The target was a bacterial DUF5666 domain-containing protein.

Target sequence: MVTMLATVVQSWNTTQVLVTDNSNGQEVLVNTSFNTGNLSAGDQVRIVYDGIMTASIPPQISAQSICVQRLY

Starting nanobody (VHH), numbered sequentially rather than by an antibody scheme: EVQLLESGGGEVQPGGSLRLSCAASGFSVSTNYMSWYRQAPGKQREWVSVILFGGITLYAESVKGRFTISRDNAKNTLYLQMSSLRAEDTAVYYCAKTDILSPTSLKTYWGQGTLVTVKP

Structure prediction before any mutation:
């Protein structure tokens, strides 16, 4: 399992959110099988996924979890 | 027509400072997702910094604390203020505009680049 620290760019709906990976500036479309709640542009998130990204533009991942970073 | 024109590159000593400018036309810098990238000879282009729609800024770890991205909406210009420059910062620096068209469709426009050389 791989962890990504990212910033929300745009939440399309409760299962699709576009983020920017904080480490490399890569835009990533995050798909979930669960409701992500109300993510807002600028939220700092920790995303857990299997390390697999598609070759699309933007690359896509399937998240196991997304947590807003309220505590350090 | 979207145009991006970088300037402000040049030669500096280690520890020096430069401000890069990216003059934009065909769109407003204030309402767009804009980035700086750089490419050193023989290396892949790497991300340096981005300014997001709400004004939130992000930086690559290698430049954090030394570089500052900003924009001047009246001049329609994106800036990269670089300080404490090191030899590894030597590269051609590119301004980029990213359009988010749909969840699965992004389009990036690139400028021509401006060369920054850090020499002892």
């Amino acid at each position: 399992m791989v962890t990504m620290l990212a910033t929300v760019v745009q939440s399309w709906n409760t299962t699709q959110v576009l983020v920017t990976d904080n480490s490399n500036g890569q835009e990533v479309l995050v798909n979930t099988s669960f409701n992500t709640g109300n993510l807002s542009a600028g939220d700092q998130v920790r995303i857990v996924y299997d390390g697999i990204m598609t070759a699309s533009i933007p690359p896509q991942i399937s998240a196991q979890s997304i947590c807003v970073q309220r505590l350090y | 027509e979207v145009q991006l024109l970088e300037s402000g590159g040049g030669e500096v000593q280690p520890g020096g400072s430069l401000r890069l400018s990216c003059a934009a036309s065909g769109f407003s810098v204030s309402t767009n997702y804009m980035s700086w990238y750089r490419q050193a000879p023989g290396k892949q282009r790497e991300w340096v910094s981005v300014i997001l729609f709400g004004g939130i800024t992000l930086y690559a770890e290698s430049v954090k604390g030394r570089f500052t991205i900003s924009r001047d909406n009246a001049k329609n210009t994106l800036y990269l203020q670089m300080s404490s420059l090191r030899a590894e910062d030597t590269a051609v620096y590119y301004c980029a505009k990213t359009d988010i068209l749909s969840p699965t469709s992004l389009k990036t426009y690139w400028g021509q680049g401006t060369l920054v050389t850090v020499k002892p």

All structures and effects on binding described here came from computational prediction, and none was measured in a laboratory.

Round 1 tried Tyr59Gln + Ser102Lys, which was computed to be strongly unfavorable against the starting design, the initial reference. Binder Tyr59 in CDR2 had only grazed target Asn22, and Ser102 in CDR3 had only grazed target Trp12. The variant could not be placed reliably on the target, so its new contacts were unknown, and neither substitution could be blamed alone.

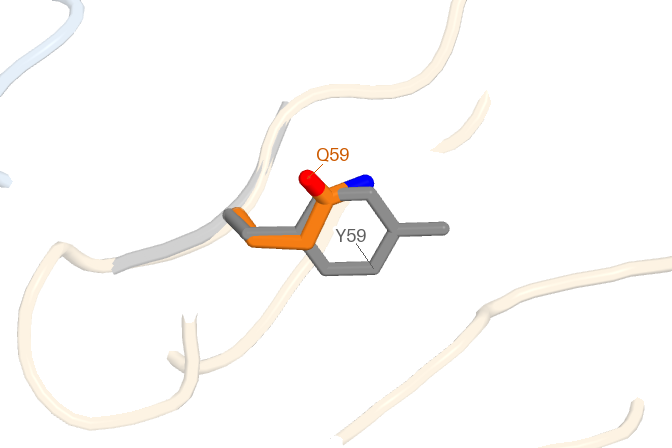
Tyr59Gln overlaid on the reference pose, with the old side chain gray and the new one orange; target residues, blue in the close-ups, are too distant to appear here. Each close-up shows one of several predicted models, with close polar atoms joined by dashes; the text goes by what most predictions agree on, which may be fewer bonds.

In round 2, Ser102Tyr alone was computed to be highly unfavorable. A small CDR3 side chain at the edge of target Trp12 became a large aromatic one, and no dependable binding mode emerged. Tyrosine can stack against tryptophan when the geometry allows, but this position probably offered too little room, or the loop needed serine to hold its shape.

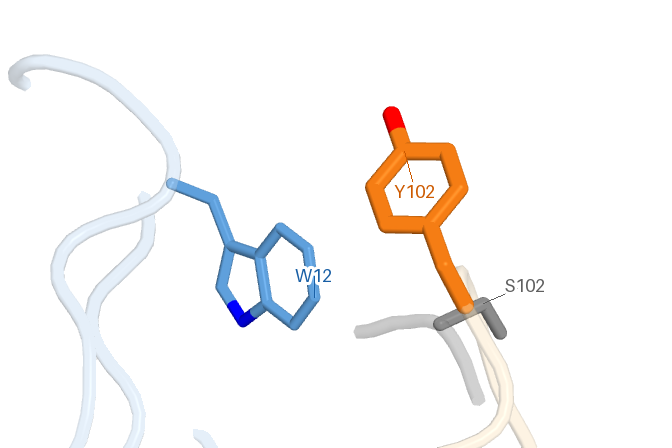
Ser102Tyr beside target Trp12, overlaid on the reference pose.

Thr98Asn, in round 3, was computed to be unfavorable. This CDR3 threonine had made only marginal contact with target Glu27, and the placement of the asparagine variant was uncertain. So light a contact hardly explained the result. Both side chains are polar, but threonine branches at its beta carbon, which may have helped support the base of the loop.

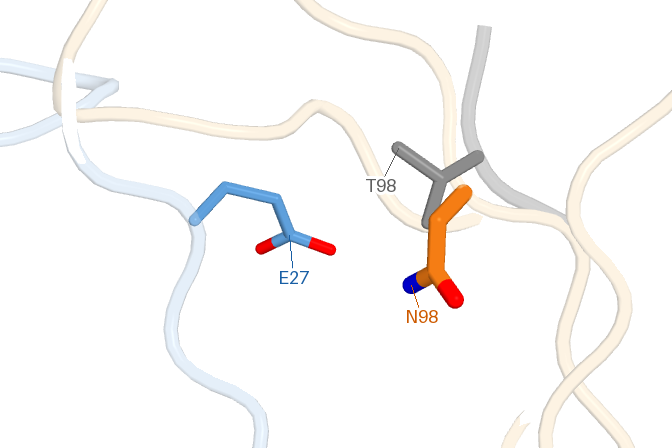
Thr98Asn near target Glu27, superimposed on the reference pose.

Round 4 combined Ile56Tyr + Thr98Ser, and the computed effect was very unfavorable. In the reference, CDR2 Ile56 rested against target Gly42, while CDR3 Thr98 brushed target Glu27. The variant gave no trustworthy complex. Glycine lets a partner approach the backbone closely, and a tyrosine ring may have fitted there poorly in this design, but removing the threonine's methyl group could also have contributed.

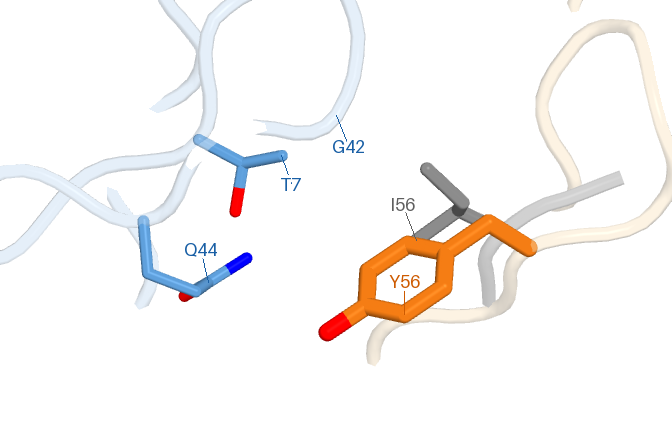
Ile56Tyr overlaid on the reference pose, with target Thr7, Gly42 and Gln44.

Thr98His + Pro103Met followed in round 5 and was computed to be strongly unfavorable. Both sites lay in CDR3, where Thr98 skimmed target Glu27 and Pro103 sat against target Trp12 and Leu29. No convincing arrangement was found for the variant. Proline offers a compact nonpolar ring and restrains the backbone, and flexible methionine plausibly gave up both advantages, though its effect was not separated from the histidine's.

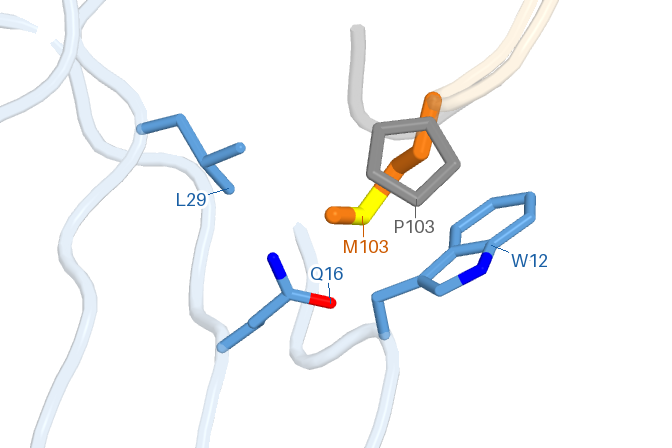
Pro103Met with target Trp12, Gln16 and Leu29.

For round 6, Leu52Tyr + Ser102Val was computed to be unfavorable by a wide margin. Binder Leu52 in CDR2 had leaned on target Thr7, and Ser102 had lightly met target Trp12. The new side chains could not be located with confidence. Both added bulk, so crowding was a reasonable guess, consistent with the other enlargements at position 102.

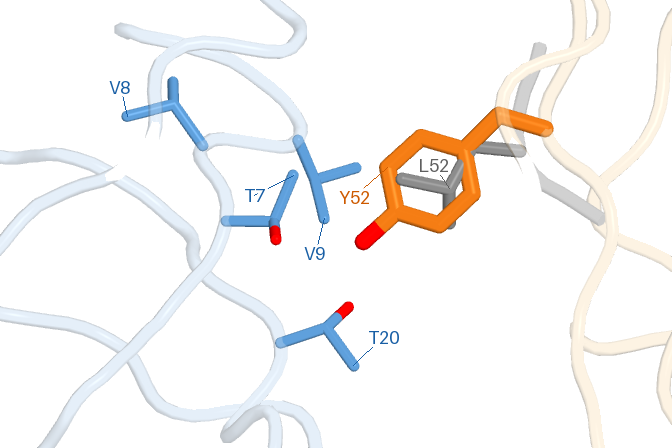
Leu52Tyr laid onto the reference pose, near target Thr7, Val8, Val9 and Thr20.

Round 7 introduced Pro103Tyr + Thr104Ile, a pair computed to be highly unfavorable. It removed the CDR3 proline lying against target Trp12 and Leu29, along with a threonine that loosely bordered target Leu29, Ile57, Pro58 and Gln60. Larger hydrophobic groups might seem suited to those mostly nonpolar neighbors, yet the binding geometry became uncertain. The shape of the loop may have mattered more than added surface.

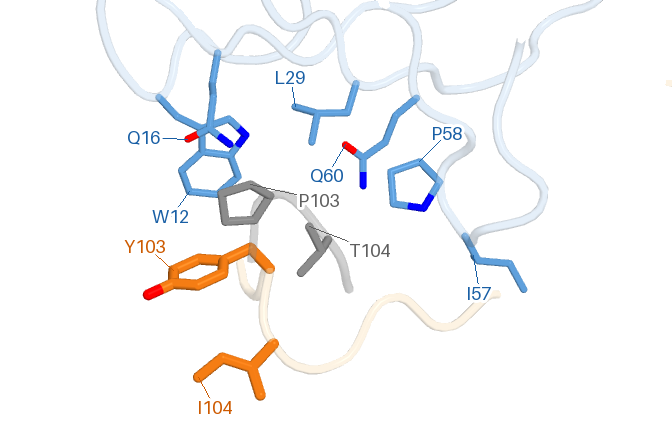
Pro103Tyr + Thr104Ile on the reference pose, with target Trp12, Gln16, Leu29, Ile57, Pro58 and Gln60.

Leu106Ile, the substitution in round 8, was computed to be essentially neutral, so the starting design remained the reference. Leucine at this CDR3 position contacted target Glu27 and Pro58. Isoleucine kept both and also reached target Leu18. The site evidently accepted a differently branched aliphatic side chain of the same size, although the extra contact brought no predicted benefit.

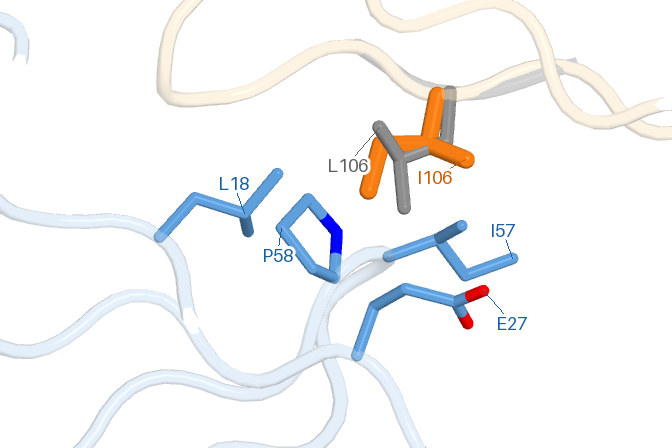
Leu106Ile among target Leu18, Glu27, Ile57 and Pro58.

In round 9, Ser28Thr + Ile100Val was computed to be unfavorable. Binder Ser28 in CDR1 had no persistent partner, whereas Ile100 in CDR3 nestled against target Trp12 and Leu18. The variant's contacts could not be assigned reliably. Valine is one carbon smaller and may have covered that hydrophobic patch less well, but the two substitutions were not tested separately.

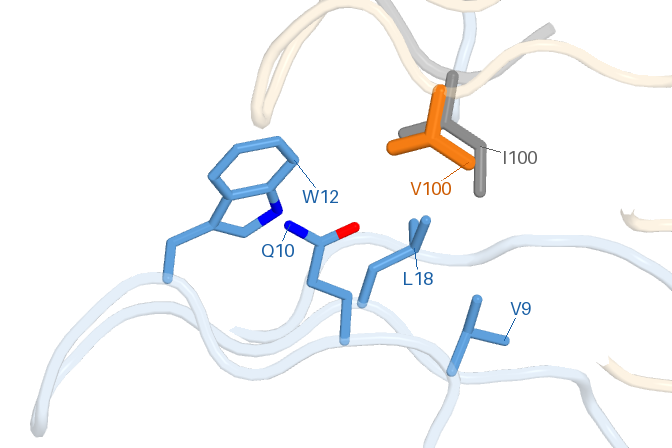
Ile100Val with target Val9, Gln10, Trp12 and Leu18.

Round 10 paired Leu52Thr + Leu106Met, with a strongly unfavorable computed result. Both leucines had been in the interface, Leu52 against target Thr7 and Leu106 against target Glu27 and Pro58, and their replacement left no well-defined complex. Threonine is smaller and more polar than leucine, while methionine is unbranched and more flexible. Either could have loosened the fit.

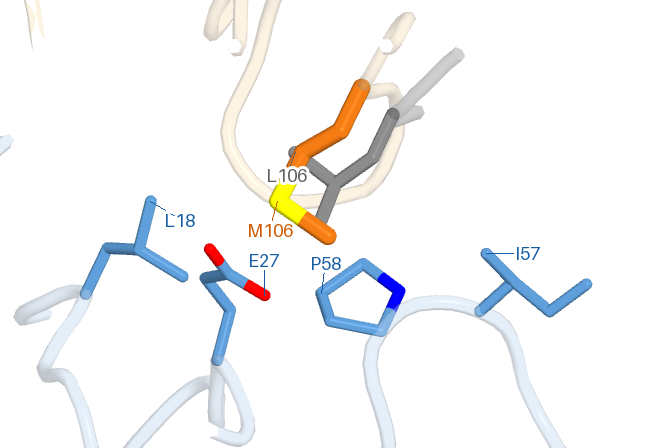
Leu106Met alongside target Leu18, Glu27, Ile57 and Pro58.

Round 11 tried Thr108Lys, which was computed to be favorable and became the new reference. The CDR3 threonine had made no lasting contact with the target, but lysine formed a salt bridge with target Glu27. Its long, positively charged side chain could reach a carboxylate that was already hydrogen bonded to binder Tyr33. Because this was the only substitution, the gain belonged to it, most likely through that charge pairing.

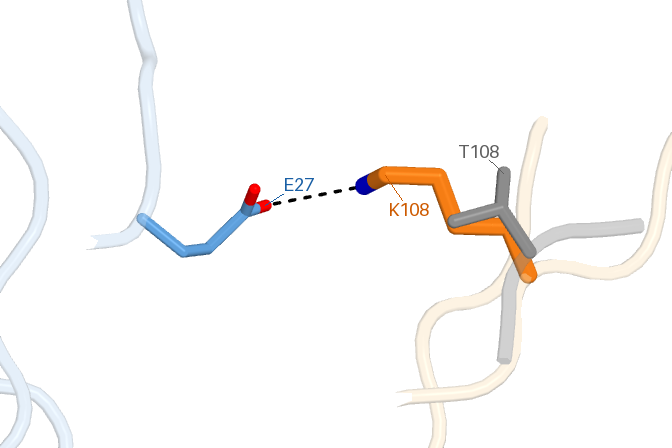
Thr108Lys and target Glu27.

In round 12, Phe53His was computed to be very unfavorable relative to the Lys108 reference. The phenylalanine in CDR2 had covered target Val9, a nonpolar strand residue, and the histidine variant had no reliable docking arrangement. A smaller, more polar ring apparently could not stand in for phenylalanine with the rest of CDR2 as it then was.

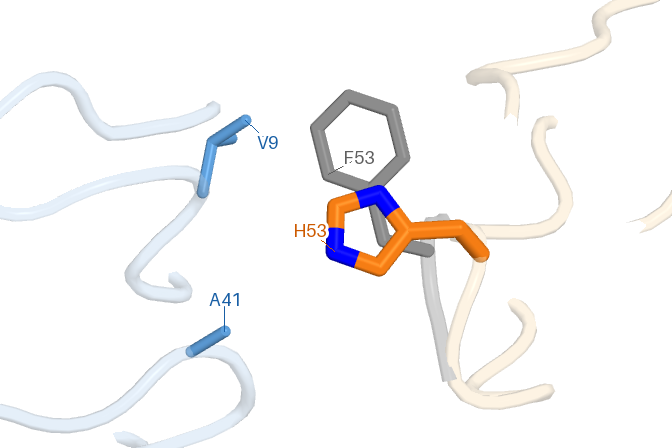
Phe53His superimposed on the reference pose, with target Val9 and Ala41.

Tyr33Ser + Leu106Phe, in round 13, was computed to be heavily unfavorable. Binder Tyr33 in CDR1 had lain against target Val9 and Glu27 while hydrogen bonding to target Thr20 and Glu27. Serine is too short to do all of that, and phenylalanine may have crowded the space Leu106 occupied beside target Glu27 and Pro58. With no credible model of the complex, both explanations remained inferences.

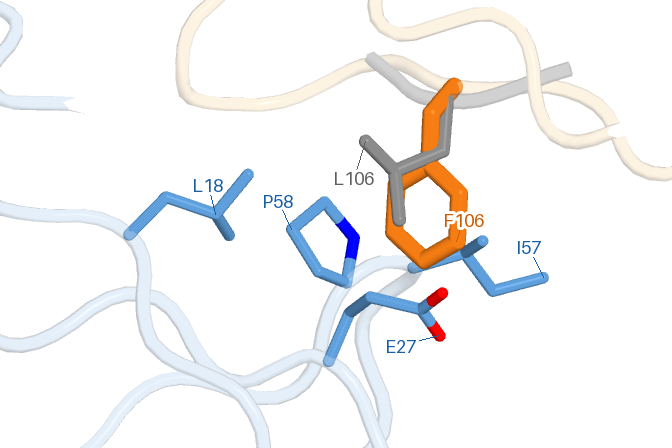
Leu106Phe with target Leu18, Glu27, Ile57 and Pro58.

Round 14 combined Leu52Ile + Gly54Thr. The pair was computed to be favorable, and both joined Lys108 in the reference. Within CDR2, position 52 traded firm contact with target Thr7 for light contacts with target Thr7, Val8 and Gly42. Position 54, which had no consistent partner as glycine, now rested on target Ala41. Threonine supplied a side chain to meet that small nonpolar residue, and the two beta-branched residues may also have stiffened the loop, but neither could be credited alone.

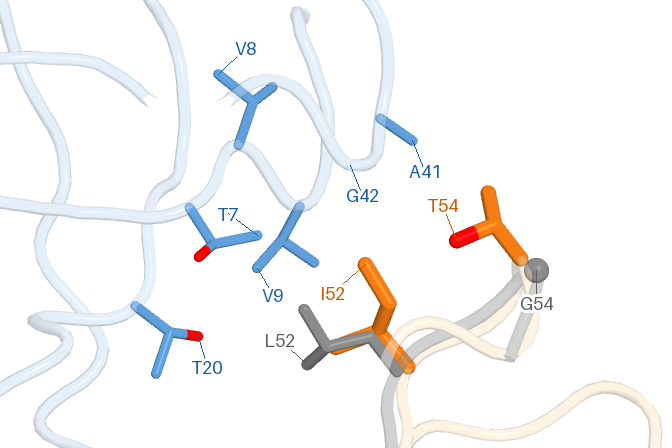
Leu52Ile + Gly54Thr with target Thr7, Val8, Val9, Thr20, Ala41 and Gly42.

For round 15, Phe53His + Ile56Thr was computed to be favorable, and both substitutions were carried forward. Binder His53 lay against target Val9 as phenylalanine had. Thr56 replaced isoleucine's close fit on target Gly42 with glancing contacts to target Thr7, Gly42 and Gln44, and binder Thr54 lost its packing against target Ala41.

These contacts did not explain the gain, although a small polar residue may have suited the partly polar surroundings of position 56. The contrast with round 12 showed that the result with His53 depended on its neighbors. Thr56, the earlier changes at 52 and 54, or some combination may have let the loop accommodate it.

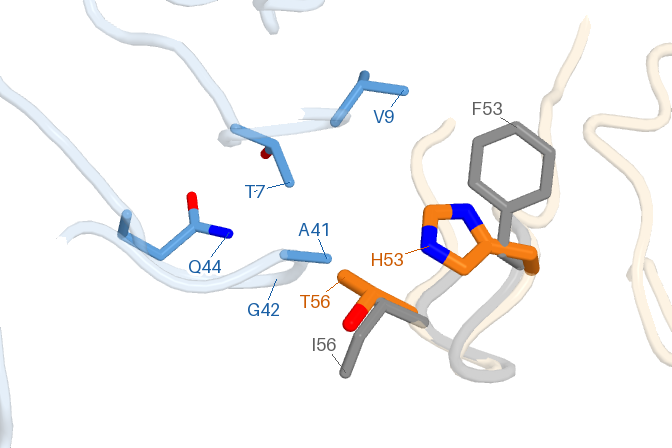
Phe53His + Ile56Thr with target Thr7, Val9, Ala41, Gly42 and Gln44.

Round 16 tested Pro103Val, which was computed to be unfavorable. In the updated reference, Pro103 contacted target Trp12, Gln16 and Leu29. Valine kept Trp12 and Leu29 but lost Gln16. Even a nonpolar residue of similar size therefore fell short, suggesting that proline's ring shape or backbone restraint contributed something beyond hydrophobicity.

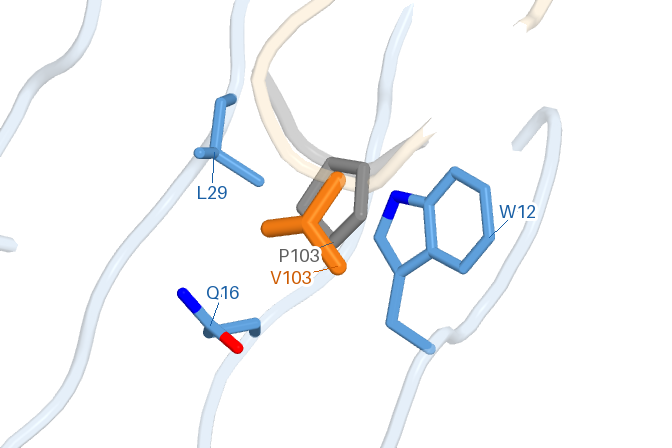
Pro103Val beside target Trp12, Gln16 and Leu29.

In round 17, the computed effect of Tyr33His + Thr56Tyr was unfavorable. Binder His33 retained the contact with target Val9 and the hydrogen bond to Glu27, but lost the packing against Glu27 and the hydrogen bond to target Thr20. Meanwhile, Tyr56 settled against target Thr7, Gly42 and Gln44, and binder Leu58 gained contact with Thr7. The shorter ring at 33 may have cost more than the added CDR2 packing returned, or tyrosine at 56 may itself have been a liability.

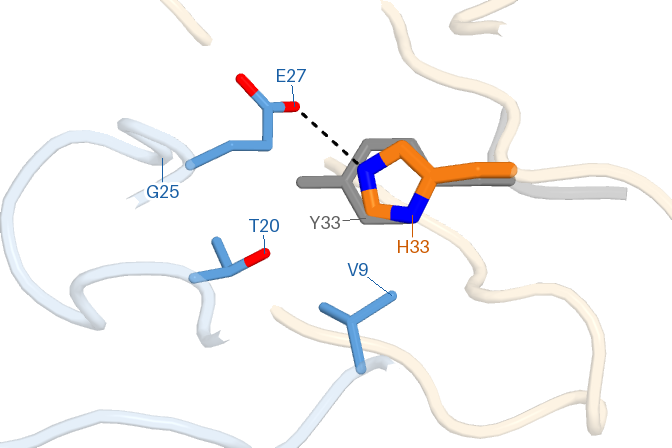
Tyr33His with target Val9, Thr20, Gly25 and Glu27.

Leu101Trp + Pro103Thr, in round 18, was computed to be strongly unfavorable. In CDR3, Leu101 had only brushed target Trp12, while Pro103 had fitted against target Trp12, Gln16 and Leu29. The variant's position on the target was unresolved. Losing proline probably hurt, as in round 16, and the bulky tryptophan may have added to the penalty.

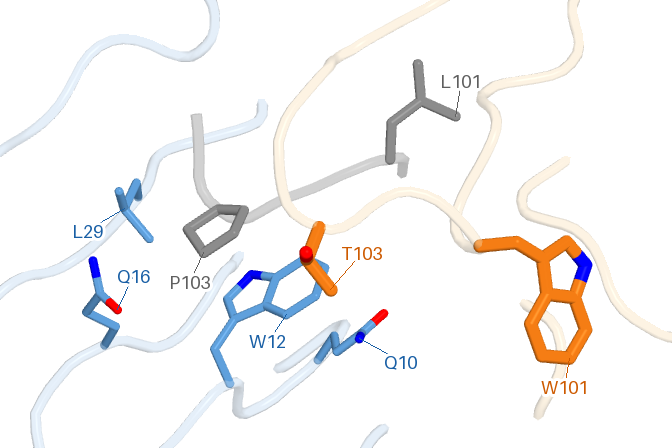
Leu101Trp + Pro103Thr overlaid on the reference pose, with target Gln10, Trp12, Gln16 and Leu29.

The best design overall was the round 15 variant, carrying Leu52Ile + Phe53His + Gly54Thr + Ile56Thr + Thr108Lys. It was computed to be far more favorable than the start, and its interface was predicted with confidence.

Its sequence: EVQLLESGGGEVQPGGSLRLSCAASGFSVSTNYMSWYRQAPGKQREWVSVIIHTGTTLYAESVKGRFTISRDNAKNTLYLQMSSLRAEDTAVYYCAKTDILSPTSLKKYWGQGTLVTVKP

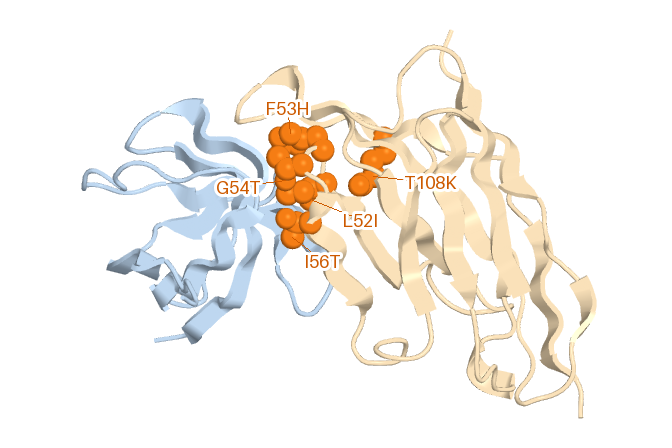
The whole final complex, with the target pale blue, the binder pale orange and the side chains that differ from the start as orange spheres.

Taken together, the predictions favored a binder that engaged target Glu27 in several ways: a tyrosine at 33 that hydrogen bonded to it and to target Thr20 while covering Val9, a lysine at 108 for the salt bridge, and leucine or isoleucine at 106 against Glu27 and Pro58. The target's hydrophobic patch of Trp12, Leu18 and Leu29 was best served by binder Ile100 and Pro103. Framework Trp47 lay against target Asn24 and Gly25, and binder Leu58 against target Thr20 and Asn22, though neither was varied.

In CDR2, the predictions favored Ile52, His53, Thr54 and Thr56 as a set, with Ile52 ending up against target Ala41 and His53 on target Val9. They disfavored His53 in the otherwise unchanged starting loop, and every variant that replaced Tyr33, Thr98 or Pro103, shortened Ile100 or enlarged Ser102. New aromatic bulk at 52, 56, 101 or 106 also appeared only in unfavorable designs, although each of those carried a second substitution, so that caution was less certain.